A nanobody against bacterial thioredoxin

Our starting design is a nanobody that meets bacterial thioredoxin with all three CDR loops and part of its framework.

Here is the nanobody: QVQLVESGGGLVRPGGSLRLSCAASGSNIYFPKMGWYRQAPGKQRELVARIVGDSDKTYADSVKGRFTISRDNAKNAVYLQMNSLKPEDTAVYYCNAAVEGYEAELYWGQGTQVTVSS

And here is the target: MGSSHVIEVNDLNFAQEVLQTDTPVLVDFSASWCAPCKRLAPIVDEIAAETAGEVKVVKLDVDASPEAAQRFGIRGLPTVVAFQKGEPVGRHVGLTNKKTLLALLGR

A model of the two together, with the target as the first chain:
Amino acid sequence: MGSSHVIEVNDLNFAQEVLQTDTPVLVDFSASWCAPCKRLAPIVDEIAAETAGEVKVVKLDVDASPEAAQRFGIRGLPTVVAFQKGEPVGRHVGLTNKKTLLALLGR
Amino acid sequence: QVQLVESGGGLVRPGGSLRLSCAASGSNIYFPKMGWYRQAPGKQRELVARIVGDSDKTYADSVKGRFTISRDNAKNAVYLQMNSLKPEDTAVYYCNAAVEGYEAELYWGQGTQVTVSS
């Protein structure tokens, strides 16, 4: 379990939590066996804490929730996808830094 | 480029058994994760079993005790032994594998049909 500000989502609630909100969303597509995903996790946690109330930061396990991963063409992990008003507006594949991830939302 | 090819699907009566095989071609590398997913008509794709490394196995609750995942690293293959099959196991079964590097790359097979019917 990462930061208390990072919300875990799955295929059952993905639409409600990510697609049916006016709040900007960062989705961290990840897996428990994925070493670079583990290295990205603290950076995602920091973003969630720093943007609480302004950006919804969620994490999705692609093993447990393959449908969302397939729908958005996730072929590499970690992948972070930024959503605004239900539409993907940016993505980054692989390990990166906070500045790059915030830039996906124009920040 | 890795290509995954499933085999071993078919029609079987309830209580029967099948063994699915999935072989990777185009690369002779170690896969840190291999697994099996399934998708029944009108339902979402779900994880059935995965193996991380050589022995860390995880199963869906619905198949525990009936299905066994294993791998053969010399053949770059993963297997799913399915015993005590039930009609609700009817689905297309997909092989999945990951290659780890700077990022983990995910590969999927095209699927093999399993039908359990009396």
């Amino acid at each position: 379990m990462g930061s208390s500000h990072v919300i875990e989502v799955n295929d059952l609630n993905f639409a409600q939590e990510v697609l049916q909100t006016d709040t900007p969303v960062l989705v961290d597509f990840s897996a428990s066996w994925c070493a670079p995903c583990k290295r990205l996790a603290p950076i995602v946690d920091e973003i969630a804490a720093e943007t609480a109330g302004e950006v919804k930061v969620v994490k999705l396990d692609v093993d447990a929730s393959p449908e969302a991963a397939q729908r958005f063409g996730i072929r590499g992990l970690p992948t972070v996808v930024a959503f605004q008003k239900g539409e993907p507006v940016g993505r980054h594949v692989g390990l990166t830094n906070k500045k790059t991830l915030l830039a996906l939302l124009g920040r | 480029q890795v290509q995954l090819v499933e085999s071993g699907g078919g029609l079987v009566r309830p209580g029967g058994s099948l063994r699915l095989s999935c072989a990777a071609s185009g690369s002779n590398i170690y896969f840190p994760k291999m697994g099996w997913y399934r998708q029944a008509p009108g339902k979402q794709r779900e994880l059935v079993a995965r193996i991380v490394g050589d022995s860390d196995k995880t199963y869906a609750d619905s198949v525990k005790g009936r299905f066994t995942i294993s791998r053969d690293n010399a053949k770059n293959a993963v297997y799913l032994q399915m015993n005590s099959l039930k009609p609700e196991d009817t689905a297309v079964y997909y092989c999945n594998a990951a290659v780890e590097g700077y990022e983990a790359e995910l590969y999927w097979g095209q699927g093999t049909q399993v039908t359990v019917s009396s």

Every structure and outcome here is computed, and none comes from an assay. Numbering runs sequentially along each chain, without an antibody scheme.

The binder's K33, V52, A98, A104 and L106 gather around target W33. Binder K33 and R50 form salt bridges with target D63, while the backbones of A104 and L106 hydrogen-bond to those of target L77 and R75. Alongside, the framework meets target D63, P66 and E67. Each candidate changes the best binder so far, which we call the parent.

We begin with A to T at position 98, in CDR3. The predicted hold on the target is far looser. Alanine rests against target W33, and with threonine no reliable placement of the binder emerges. There may be too little room for a branched side chain.

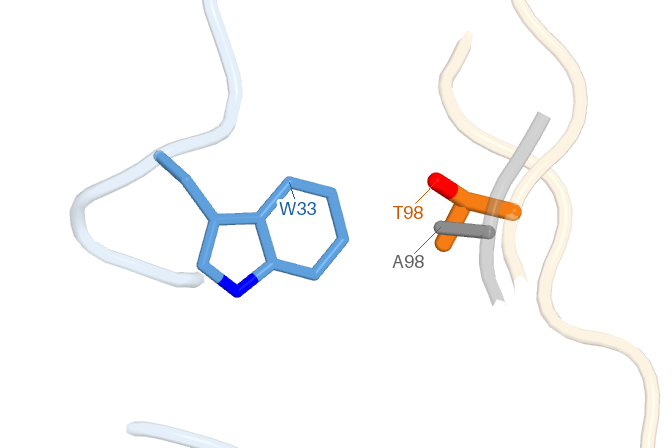
A to T at 98 beside target W33, with the old side chain gray, the new one orange and the target blue. In every panel, a dashed line is a polar contact in that particular model; the text follows the consensus of the predictions, so the two can differ.

Introduced together in CDR3, A to E at position 104 and L to Y at position 106 severely impair predicted binding. Both original residues touch target W33 and make backbone hydrogen bonds, and the new complex is uncertain. Crowding is plausible, but we cannot blame either change alone.

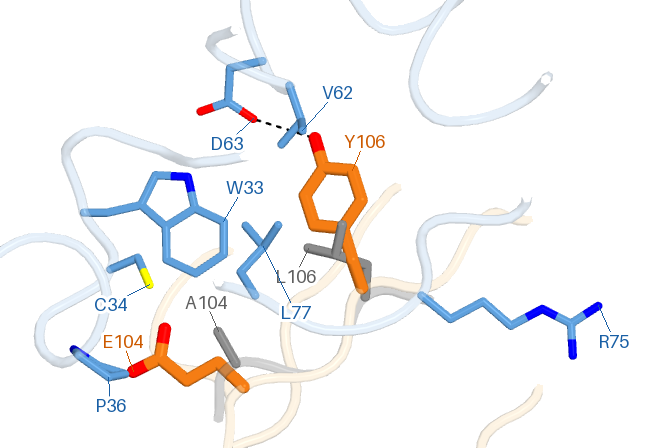
A to E at 104 and L to Y at 106, near target W33, R75 and L77.

If the binder takes V to L at position 52, in CDR2, and L to N at position 106, the complex is expected to form far less readily. Two hydrophobic neighbours of target W33 change at once, and no trustworthy structure remains to tell their effects apart.

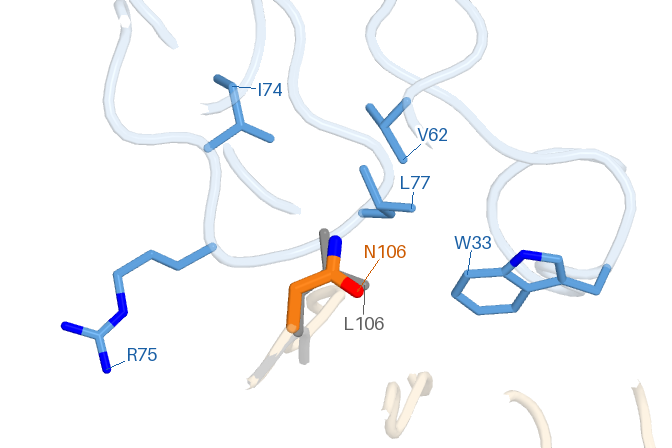
L to N at 106, laid onto the parent's pose near target W33, R75 and L77.

Here is the call for T to S at position 58, in CDR2: predicted binding is flat. Neither side chain keeps steady contact with the target, so the lost methyl group probably matters little. The starting design remains the parent.

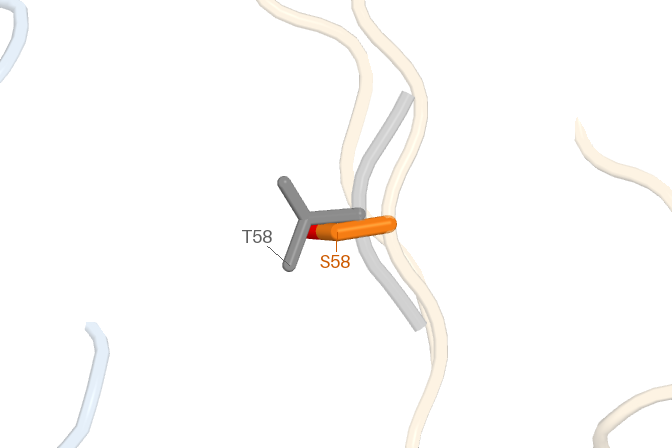
T to S at 58, with no target residue close enough to draw.

Next is E to D at position 100, in CDR3. The modelled hold is about the same. Glutamate only grazes the target from W33 to P36, and the shorter aspartate makes no lasting contact, so there seems little to lose.

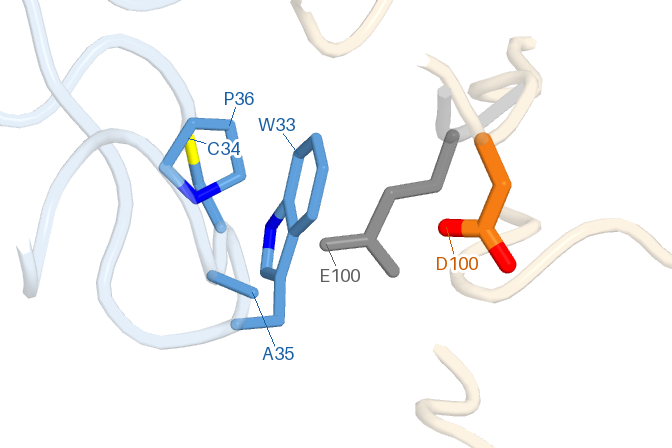
E to D at 100, beside target W33, C34, A35 and P36.

In this binder, Y to D at position 102, in CDR3, improves predicted binding. Tyrosine hydrogen-bonds to the backbone of target L95, whereas aspartate merely brushes target P36. These contacts do not explain the gain. This candidate becomes the parent.

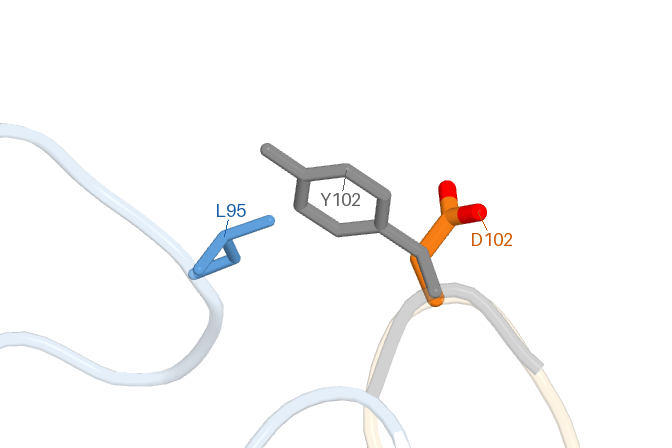
Y to D at 102, with target L95.

With A to S at position 98, the complex is expected to form less readily. Serine still lies against target W33. It shares a hydroxyl with threonine, which suggests that polarity, as well as bulk, is unwelcome beside this ring.

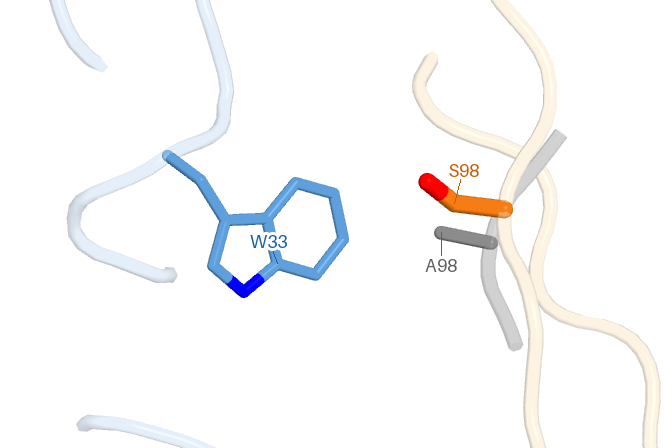
A to S at 98, beside target W33.

For E to Y at position 105, in CDR3, computed binding is flat. Glutamate skims target R75 and G76. Tyrosine settles onto G76, but binder L106 loses its packing against target R75 and L77, perhaps cancelling any benefit. We keep the parent.

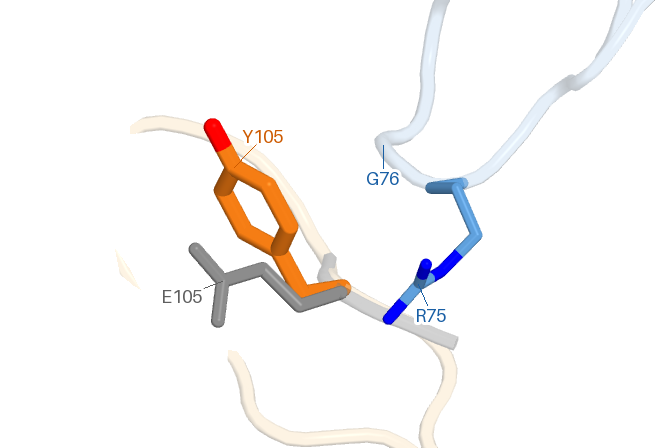
E to Y at 105, beside target R75 and G76.

Now take K to Y at position 33, in CDR1. The predicted hold is much looser. Lysine both leans on target W33 and pairs its charge with target D63. Tyrosine cannot make that salt bridge, which may be why the binder finds no convincing position.

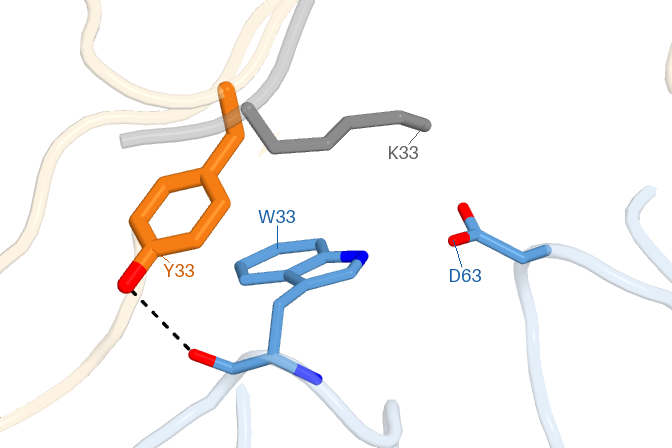
K to Y at binder position 33, with target W33 and D63.

Together, P to I at position 32, in CDR1, and E to T at position 105 greatly improve predicted binding. Proline has no steady contact, while isoleucine reaches target W33. Threonine, like glutamate, only skims target R75 and G76, and binder R50 loses a hydrogen bond to target S32. The added hydrophobic packing is a tempting explanation, but neither change is tested alone. Both go into the new parent.

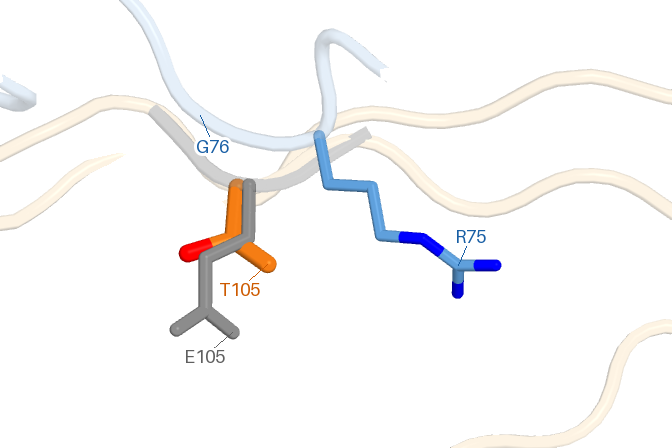
E to T at 105, beside target R75 and G76.

If we make I to V at position 32 and E to D at position 103, in CDR3, the complex is expected to form about as readily. Valine preserves the contact with target W33, and aspartate rests on target G94, one of several residues that glutamate only brushes. We carry neither forward.

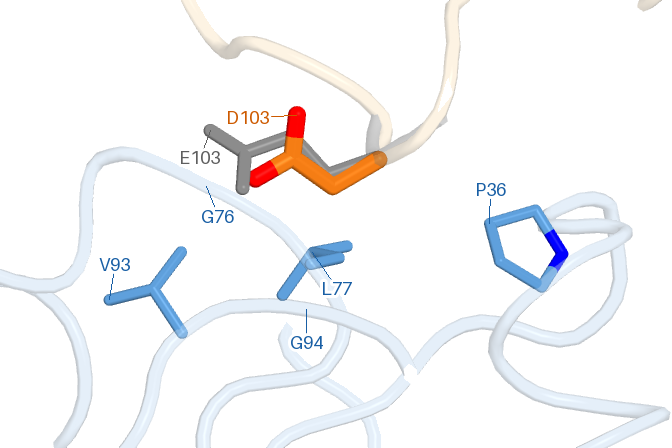
E to D at 103, among target P36, G76, L77, V93 and G94.

The call for E to L at position 100 is that predicted binding is up. In this parent, glutamate lies against target A35 and P36 and hydrogen-bonds to the A35 backbone. Leucine keeps only the packing with P36, whose nonpolar ring may prefer a hydrocarbon neighbour to a charge. This is our new parent.

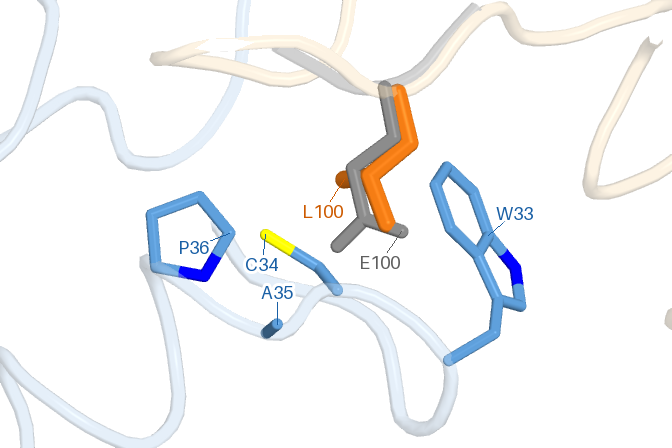
E to L at 100, beside target W33, C34, A35 and P36.

Consider L to F at position 106. The computed hold is far looser. Phenylalanine keeps the backbone hydrogen bond and the contacts with target W33 and L77, but trades packing against target R75 for V62. Binder E103 also gains contact with target G94. The ring probably fits this space poorly, despite the new contacts.

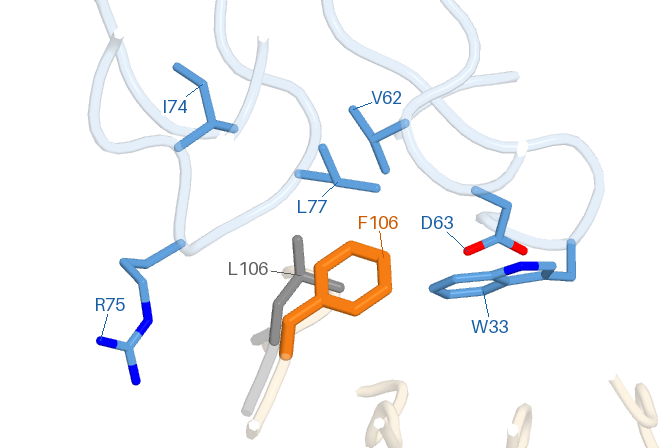
L to F at 106, among target W33, V62, R75 and L77.

Introducing L to K at position 106 sharply impairs predicted binding. Leucine nestles among target W33, R75 and L77, whereas lysine yields no dependable complex. Burying a positive charge in a largely nonpolar site, near an arginine, is likely to be costly.

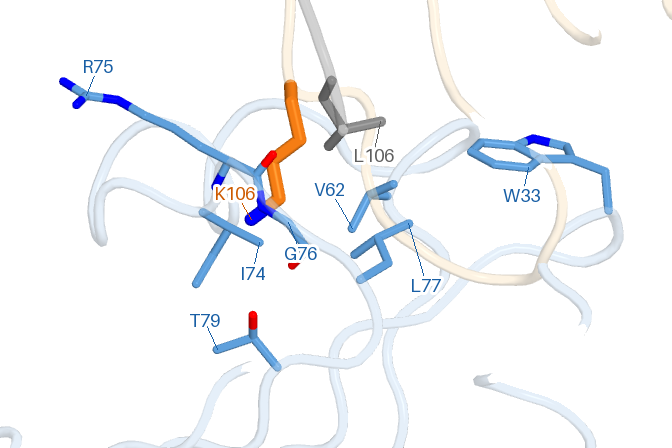
L to K at 106, laid onto the parent's pose near target W33, R75 and L77.

With V to I at position 52, the complex is expected to form about as readily. Either residue touches target W33, so the extra carbon seems tolerated, although binder Y37 loses a hydrogen bond to target D63. The parent stays.

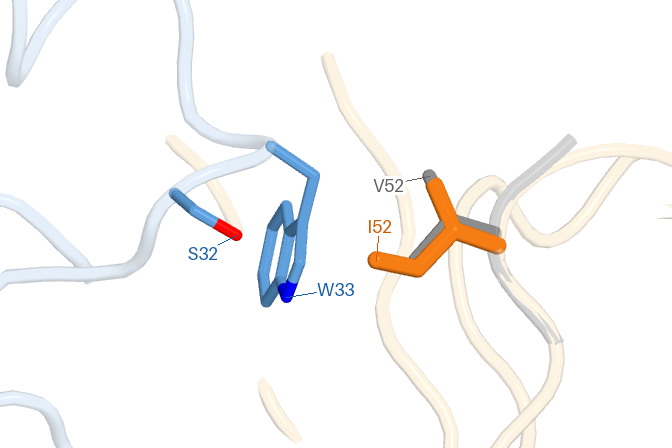
V to I at 52, beside target S32 and W33.

For L to A at position 100 with T to D at position 105, predicted binding is down. Alanine gives up leucine's contact with target P36, while aspartate, like threonine, hardly engages target R75. The lost packing may be responsible, though this pair does not isolate it.

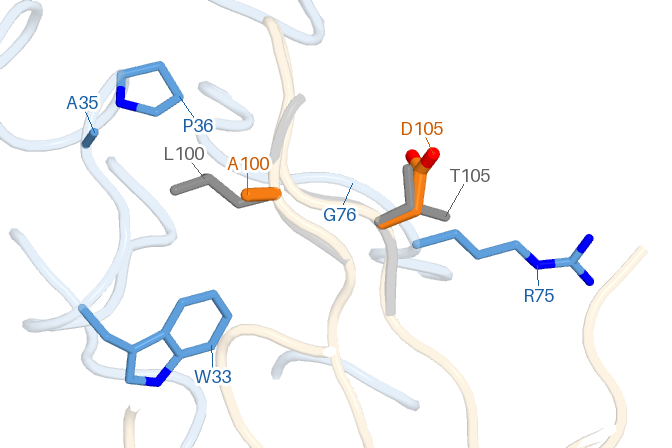
L to A at 100 and T to D at 105, near target P36, R75 and G76.

Now we make A to P at position 104. The modelled hold is looser. Proline retains the contact with target W33 and the backbone bond to L77, and adds target C34 and P36. However, binder L100 comes off P36, so the rigid ring may be displacing a useful neighbour.

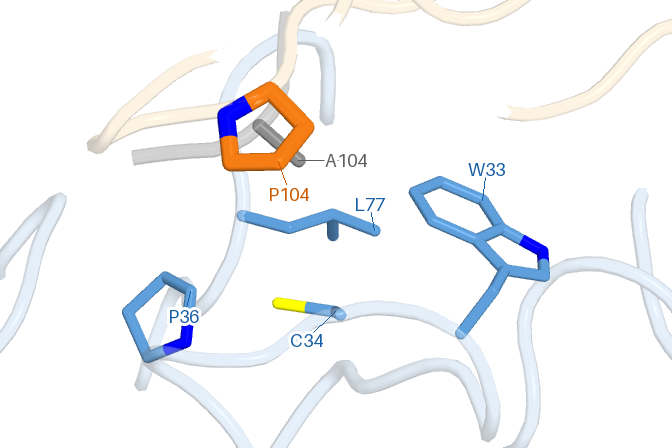
A to P at 104, with target W33, C34, P36 and L77.

Combining A to P at position 104 with L to I at position 106 impairs predicted binding. Proline behaves as before, and binder L100 again leaves target P36. Isoleucine keeps the backbone bond and touches target L77, but no longer packs against W33 or R75. Binder Y37 also loses a hydrogen bond to target D63. Isoleucine thus offers no rescue.

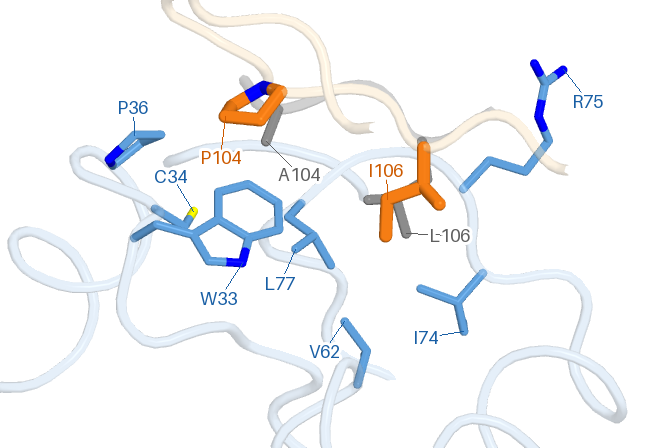
A to P at 104 and L to I at 106, near target W33, P36, R75 and L77.

The best design therefore carries P to I at position 32, E to L at 100, Y to D at 102 and E to T at 105. It is predicted to bind far better than the start, with a confidently modelled interface.

Here is its sequence: QVQLVESGGGLVRPGGSLRLSCAASGSNIYFIKMGWYRQAPGKQRELVARIVGDSDKTYADSVKGRFTISRDNAKNAVYLQMNSLKPEDTAVYYCNAAVLGDEATLYWGQGTQVTVSS

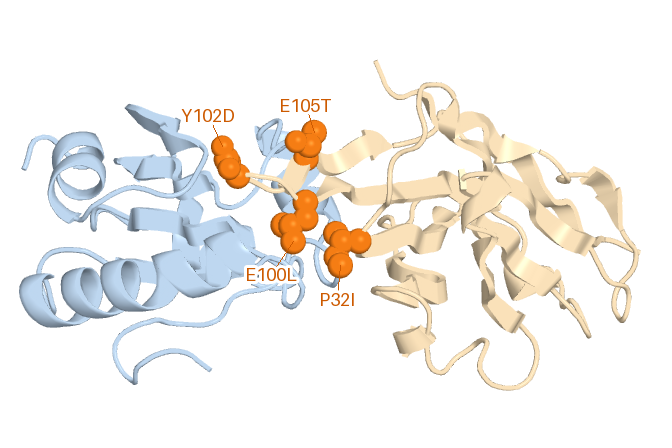
The whole final complex, with the target pale blue, the binder pale orange and the changed side chains as orange spheres.

So what does this target want? The predictions favor a close-fitting nonpolar collar around target W33. On the binder, that means isoleucine or valine at 32 and 52, small alanines at 98 and 104, and leucine at 106. They favor keeping binder K33 opposite target D63, and placing leucine at 100 against target P36. Binder R50, the framework contacts and the backbone bonds to target R75 and L77 all persist in the best design. Aspartate at 102 is favored for unclear reasons, while threonine's own contribution at 105 is unknown.

The changes to avoid are a hydroxyl at 98, tyrosine at 33, proline at 104, and an aromatic ring or positive charge at 106. On this surface, the predictions appear to reward fit more than added contact.